# Tuning a nanobody against a ThuA domain protein

Target, a ThuA domain-containing protein from Bacillales: MTKYVGNGGSWLAWHSGLASFPVEGAYIKMLKGYFLYHPEKLHLVHYKAFANNSVLPSTTSFEIVDEHYFVHCDSENTNVFLYSESIDGQSAAGWSHSFGEGKVCCLTPAHNKEGLLNEEFLEILRNCVNWLILR

Starting nanobody: EVQLVESGGGLVQPGGSLRLSCAASDYLSNFVIVGWYRQAPGKGREFVAAIFIDDGTLYADSVKGRFTISRDNSKNTVYLQMNSLRAEDTAVYYCAAIRSSSGGEQYWGQGTQVTVSS

Co-folded model of the target and the binder:
Amino acid sequence: MTKYVGNGGSWLAWHSGLASFPVEGAYIKMLKGYFLYHPEKLHLVHYKAFANNSVLPSTTSFEIVDEHYFVHCDSENTNVFLYSESIDGQSAAGWSHSFGEGKVCCLTPAHNKEGLLNEEFLEILRNCVNWLILR
Amino acid sequence: EVQLVESGGGLVQPGGSLRLSCAASDYLSNFVIVGWYRQAPGKGREFVAAIFIDDGTLYADSVKGRFTISRDNSKNTVYLQMNSLRAEDTAVYYCAAIRSSSGGEQYWGQGTQVTVSS
């Protein structure tokens, strides 16, 4: 996995894929972030996306009923372009960086299909895929 | 376990057309992205096209205007219509999919050979 990305591969880690491996492993070090917890109940989560020179061409926001993932993120060494906020707090929700000759992008939205069909989220996802693969 | 089965490859002359199919063993609505990659001999695997759960699409610049990705949810099948084929399109074409749940699990097909030759 990490050898593939180090050699120029692209990687998208998404939602529960942020929670699937030990914190001290090479995979989590590649992601520069990891899952901490989520509340048991779905909540209305406000997501803010910020334009940058790499992944997102425009700033936007959206709200979905979601499983609010709270993560640790090495924000000094990655590009955080998406943040989440709910009654339970705030978290990084999307970040991207180079890894060797490859690229990594991580996203926390969304738990269910209703969130995945959100037009603003799908546009963010398309921009992430475009950056990972075409840029 | 999800299975993706590609078909429709073959030998075609330059300027010709082929339609590739990727049949999924699960509902297409369970995948947020389904796409095609290709690998030419001696080269790395390269992105070709993708279709999103909302029917949004992305194409590599090398195939824009010539290839069209589409889907038929009733058949759980994604298609790649390839027109104006060139020798450079010769490759094994792989279907890949990302599941909308369970952490974005990635699935790959076994590939189908496309050969563009006189």

The site is mostly helical. Target residues L117, L122, L125, V129, I133 and L134, with W14 from a strand, offer hydrophobic surface alongside the charged K113, E119 and R126. The nanobody meets it with all three CDR loops and framework residue F47. Numbering runs sequentially along each chain and follows no antibody scheme.

All structures and effects on binding here are computed, so treat them as plausible guesses rather than measurements. Each trial makes substitutions in the reference, the best nanobody so far.

## Trial 1

Problem: What do L58H, Y59W and S100L do to the starting design?

Solution: The set is computed to be unfavorable. In CDR2, L58 lies against target V129 and N130, while Y59 and CDR3's S100 only graze the surface. The variant cannot be placed reliably, but polar histidine may be a poor partner for target V129.

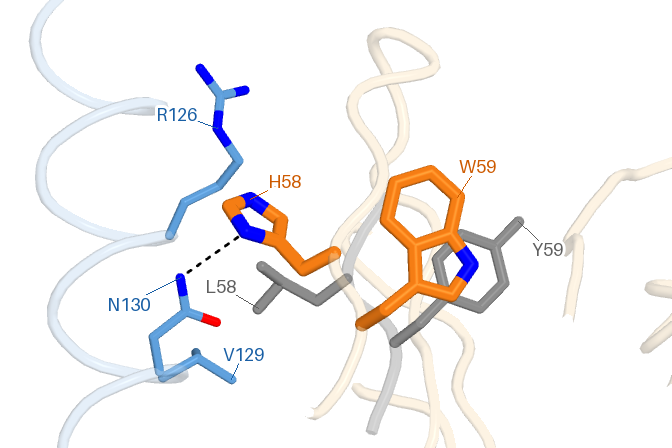
L58H and Y59W, old side chains in gray and new in orange, with target R126, V129 and N130 in blue. Throughout, dashed lines are the polar contacts of just the one model drawn; the text counts only contacts that most of the models share.

## Trial 2

Problem: How do I33T, I53Y and Y59W fare?

Solution: The calculation disfavors them. CDR1's I33 rests on target L125, and CDR2's I53 on target L117 and L122. The new contacts are uncertain, though a polar threonine or bulky tyrosine could upset this packing against leucines.

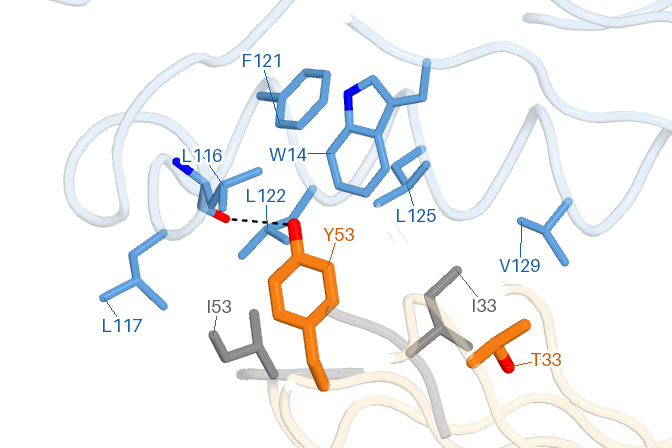
I53Y and I33T with target L117, L122 and L125.

## Trial 3

Problem: What about S29H, I53M and G103A?

Solution: This combination is computed to be unfavorable, and its position on the target is unclear. Besides reshaping I53, it alters two hydrogen-bonding residues: S29 bonds to target K113, and the G103 backbone to target S16. Any of the three could be responsible.

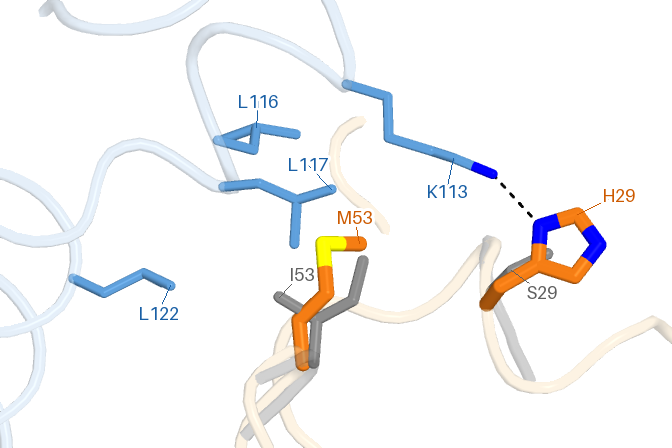
I53M and S29H with target K113, L117 and L122.

## Trial 4

Problem: Do the smaller side chains of F52L, L58V and S100A help?

Solution: They are disfavored by the calculation. The F52 ring in CDR2 spans target L125, R126 and V129, and L58 also covers target V129. No dependable complex emerges, but shrinking both plausibly leaves that helix poorly covered.

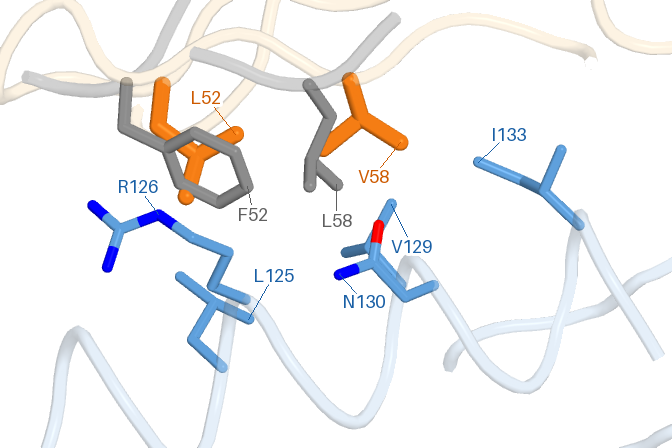
L58V and F52L with target L125, R126, V129 and N130.

## Trial 5

Problem: What does L58V do alone?

Solution: It is computed to be unfavorable. Valine is still hydrophobic, but it is shorter and branches nearer the backbone, so it may not reach target V129 and N130 as leucine does. The modelled complex is too uncertain to confirm this.

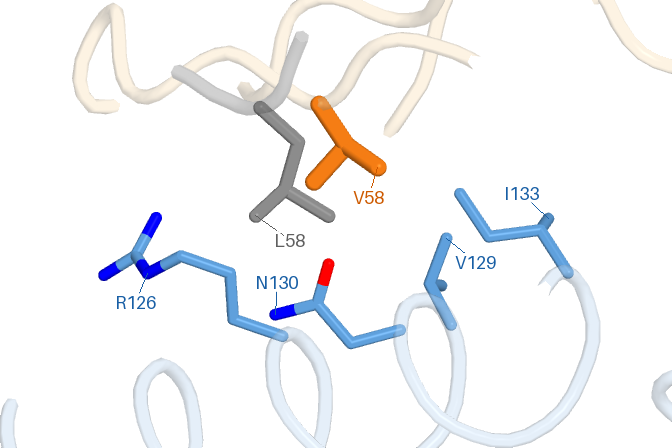
L58V with target R126, V129, N130 and I133.

## Trial 6

Problem: How does the site take S29V, G56D and L58D?

Solution: The calculation disfavors the trio and settles on no trustworthy arrangement. Valine lacks the hydroxyl that S29 offers target K113, and D58 puts charge where leucine met target V129. Those costs may outweigh any attraction between D56 and target R126.

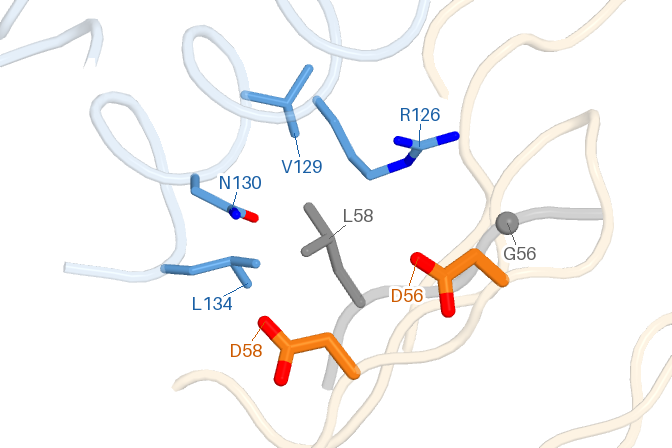
L58D and G56D with target R126, V129 and N130.

## Trial 7

Problem: What follows from V32S, L58A and G103I?

Solution: The result is computed to be unfavorable. V32 packs against target W14 and L58 against target V129, and both lose hydrophobic bulk, while isoleucine restricts a flexible glycine position beside target S16. Without a reliable placement, these remain possible causes.

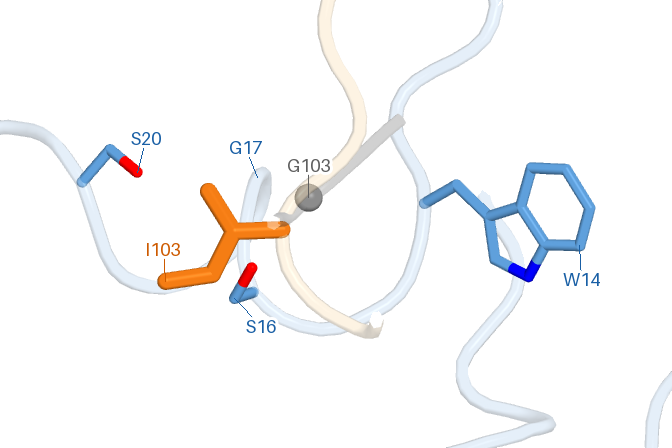
G103I, laid onto the earlier design's pose, with target W14, S16, G17 and S20.

## Trial 8

Problem: Are I33S, F52M and D54F an improvement?

Solution: They are disfavored by the calculation. I33 and F52 both cover target L125, and D54 forms a salt bridge with target R126. The new geometry is unresolved, but the substitutions give up a branched hydrophobe, the ring at 52 and a charge.

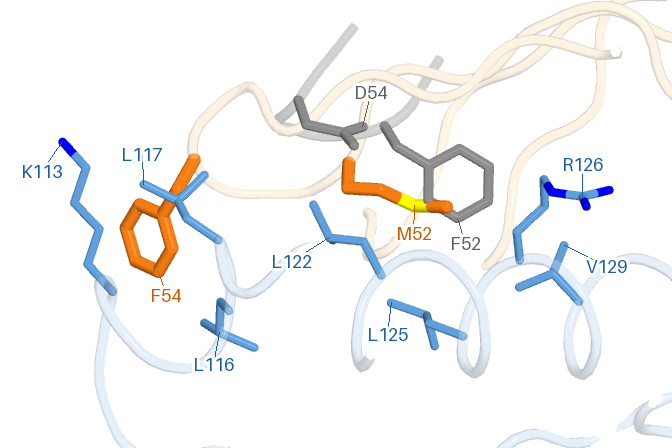
F52M and D54F with target L122, L125, R126 and V129.

## Trial 9

Problem: What happens with I33M, F52Y and G103L?

Solution: These are computed to be unfavorable, with no clear docking. Tyrosine keeps the ring but adds a hydroxyl, which may be costly to bury near target L125 and V129. Reshaping I33 or crowding target S16 could matter as much.

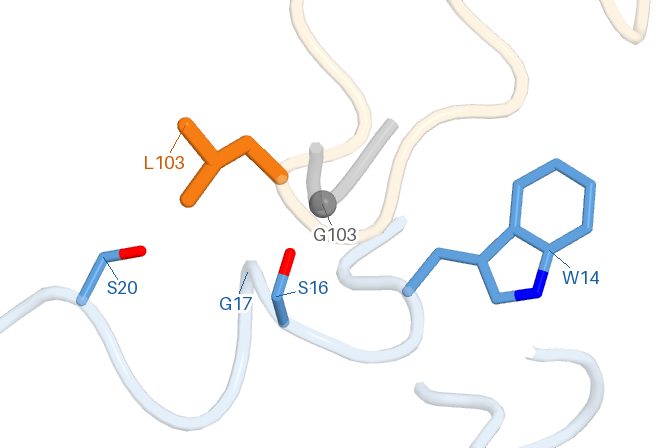
G103L, overlaid on the earlier design's pose, with target W14, S16, G17 and S20.

## Trial 10

Problem: And S29T with F52Y and G103I?

Solution: The calculation disfavors this set. Threonine retains a hydroxyl for target K113, though the prediction cannot say whether the bond survives. F52Y and G103I each appeared in an earlier disfavored set, but neither is isolated.

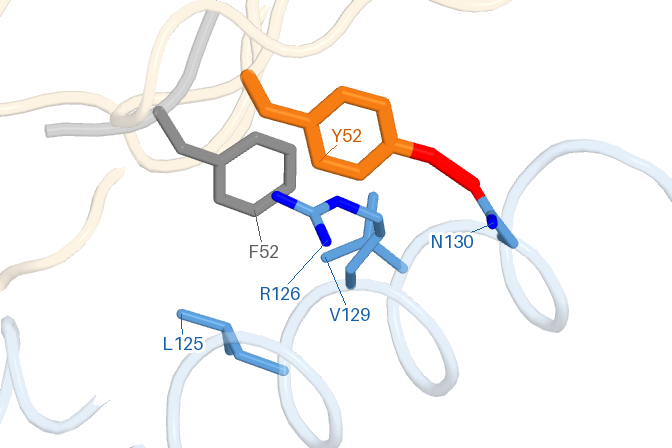
F52Y with target L125, R126, V129 and N130.

## Trial 11

Problem: What does removing a charge with D54N do?

Solution: It is computed to be favorable, and this variant becomes the reference. D54 paired with target R126, whereas N54 hydrogen-bonds to and packs against target E119, keeping the contact with target L122. The likely advantage is that an amide can donate a hydrogen bond to a glutamate that aspartate would repel.

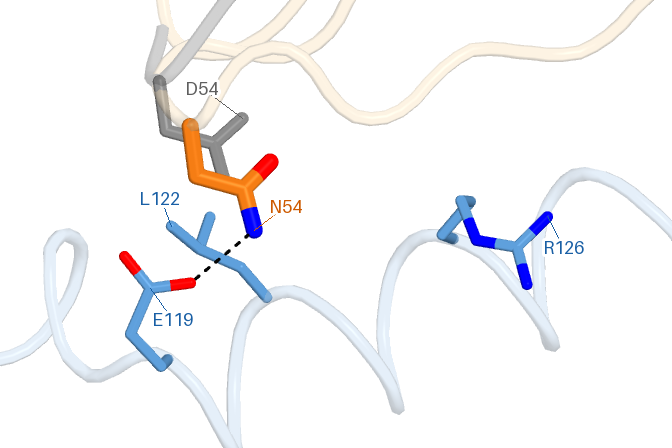
D54N with target E119, L122 and R126.

## Trial 12

Problem: How do V32I, I98V and S100L compare with this reference?

Solution: They are strongly favored by the calculation, and all three carry forward. V32 packed only on target W14, while the longer I32 also reaches target L122 and L125. S100 skimmed target K113 and L116, while L100 nestles against both and target L117.

The added hydrophobic packing probably outweighs two losses: position 98's faint contact with target W14, and binder N30's hydrogen bond to target K113. Individual contributions cannot be separated. S100L was also in trial 1, where its companions may have masked a benefit.

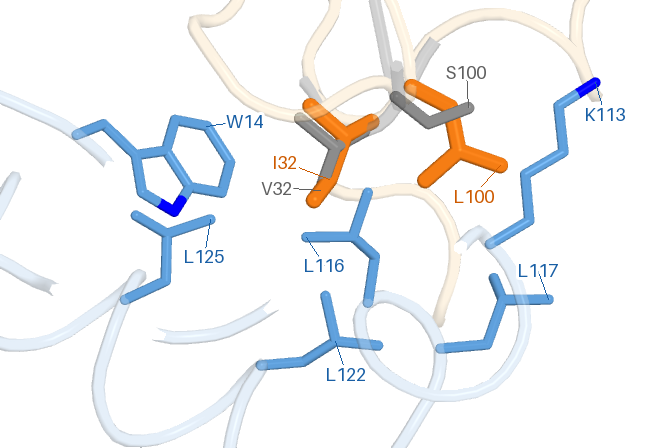
V32I and S100L with target W14, K113, L116, L117, L122 and L125.

## Trial 13

Problem: Does Y59K make a difference?

Solution: It is computed to be about neutral, so the reference stays. Tyrosine and lysine alike merely brush target L134, which suggests that this side chain contributes little to the interface.

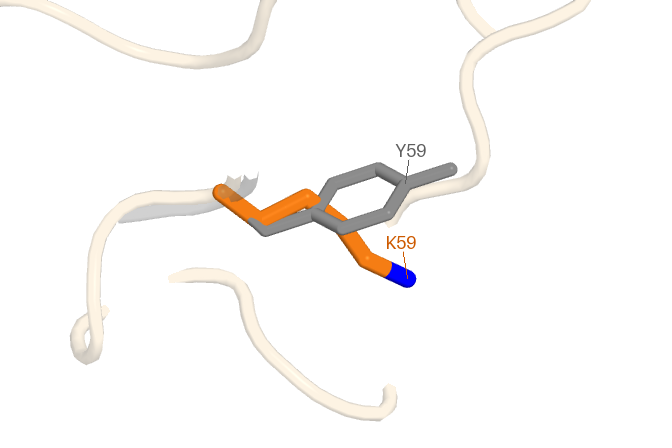
Y59K, with no target residue near enough to draw.

## Trial 14

Problem: What comes of N54D, V98L and G103Y?

Solution: The calculation strongly disfavors them. L98 gains packing on target W14 and Y103 on target S16, while D54 trades the hydrogen bond to target E119 for its old salt bridge to target R126. Undoing trial 11 probably hurts, but the contacts do not explain so large a drop.

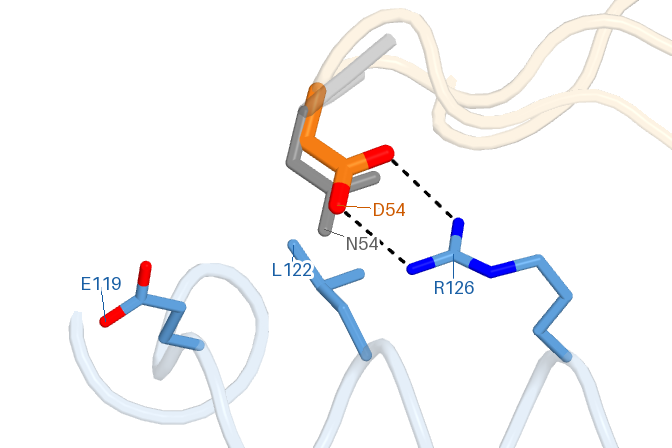
N54D with target E119, L122 and R126.

## Trial 15

Problem: Where do I33V, I53K and Y59W lead?

Solution: They are computed to be highly unfavorable. I33 and Y59 touch the target only lightly in the reference, but I53 sits against target L117 and L122. A charge among those leucines is the likeliest cause, although the variant has no credible placement to check.

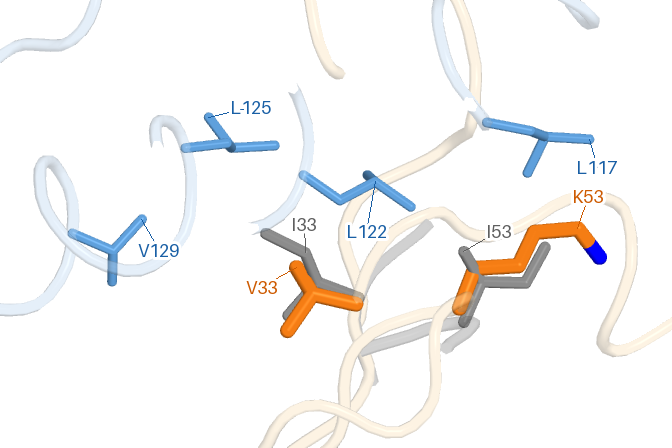
I53K and I33V with target L117, L122, L125 and V129.

## Trial 16

Problem: What is the effect of adding positive charge with G56K, Y59K and G103R?

Solution: The set is favored by the calculation and joins the reference. G56 grazed target R126, and K56 also grazes target E123. K59 still just brushes target L134, while R103 keeps a faint contact with target S16 and loses the one with W14.

Such light contacts do not explain the gain, though attraction between K56 and target E123 might contribute. Y59K was neutral alone, which points toward the other two substitutions or the combination.

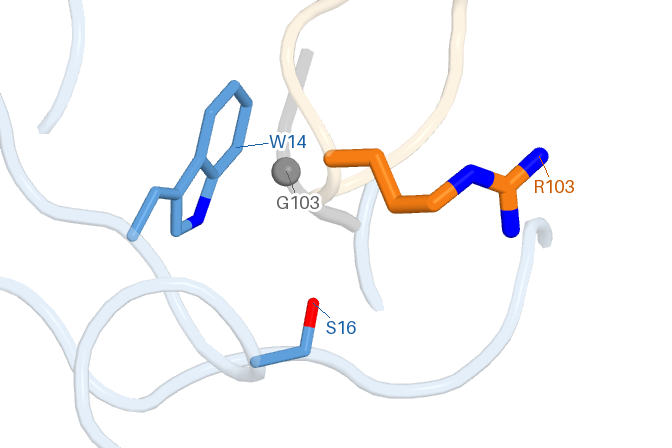
G103R with target W14 and S16.

## What this target wants

The best design comes from trial 16 and is computed to be far more favorable than the start. It carries V32I, N54 in place of D54, G56K, Y59K, I98V, S100L and G103R.

Final sequence: EVQLVESGGGLVQPGGSLRLSCAASDYLSNFIIVGWYRQAPGKGREFVAAIFINDKTLKADSVKGRFTISRDNSKNTVYLQMNSLRAEDTAVYYCAAVRLSSRGEQYWGQGTQVTVSS

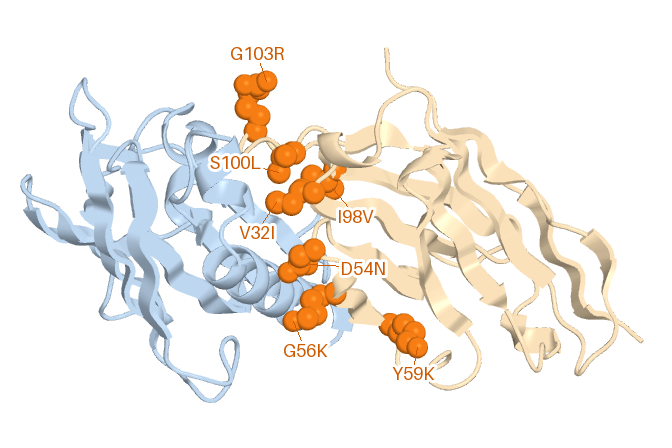
The final complex, with the target in pale blue, the binder in pale orange and side chains that differ from the start as orange spheres.

The predictions favor broad hydrophobic coverage. In the confidently modelled final interface, binder I32 bridges target W14, L122 and L125, while binder I53 and L100 share target L117. Binder F52 and L58 cover target R126 and V129, and binder F47, never varied, covers target I133 and L134.

Around this core, the predictions prefer an amide to an acid at binder position 54, facing target E119. The binder's T57 backbone hydrogen-bonds to target R126, and its S102 bonds to the backbone of target A110 while resting on target W14 and H15. Positive residues at the peripheral binder positions 56, 59 and 103 are favored as a group.

The predictions argue against shortening L58, even to valine. With less certainty, since those substitutions came in groups, they also argue against replacing F52 or I33 and against putting charge or a large ring at I53.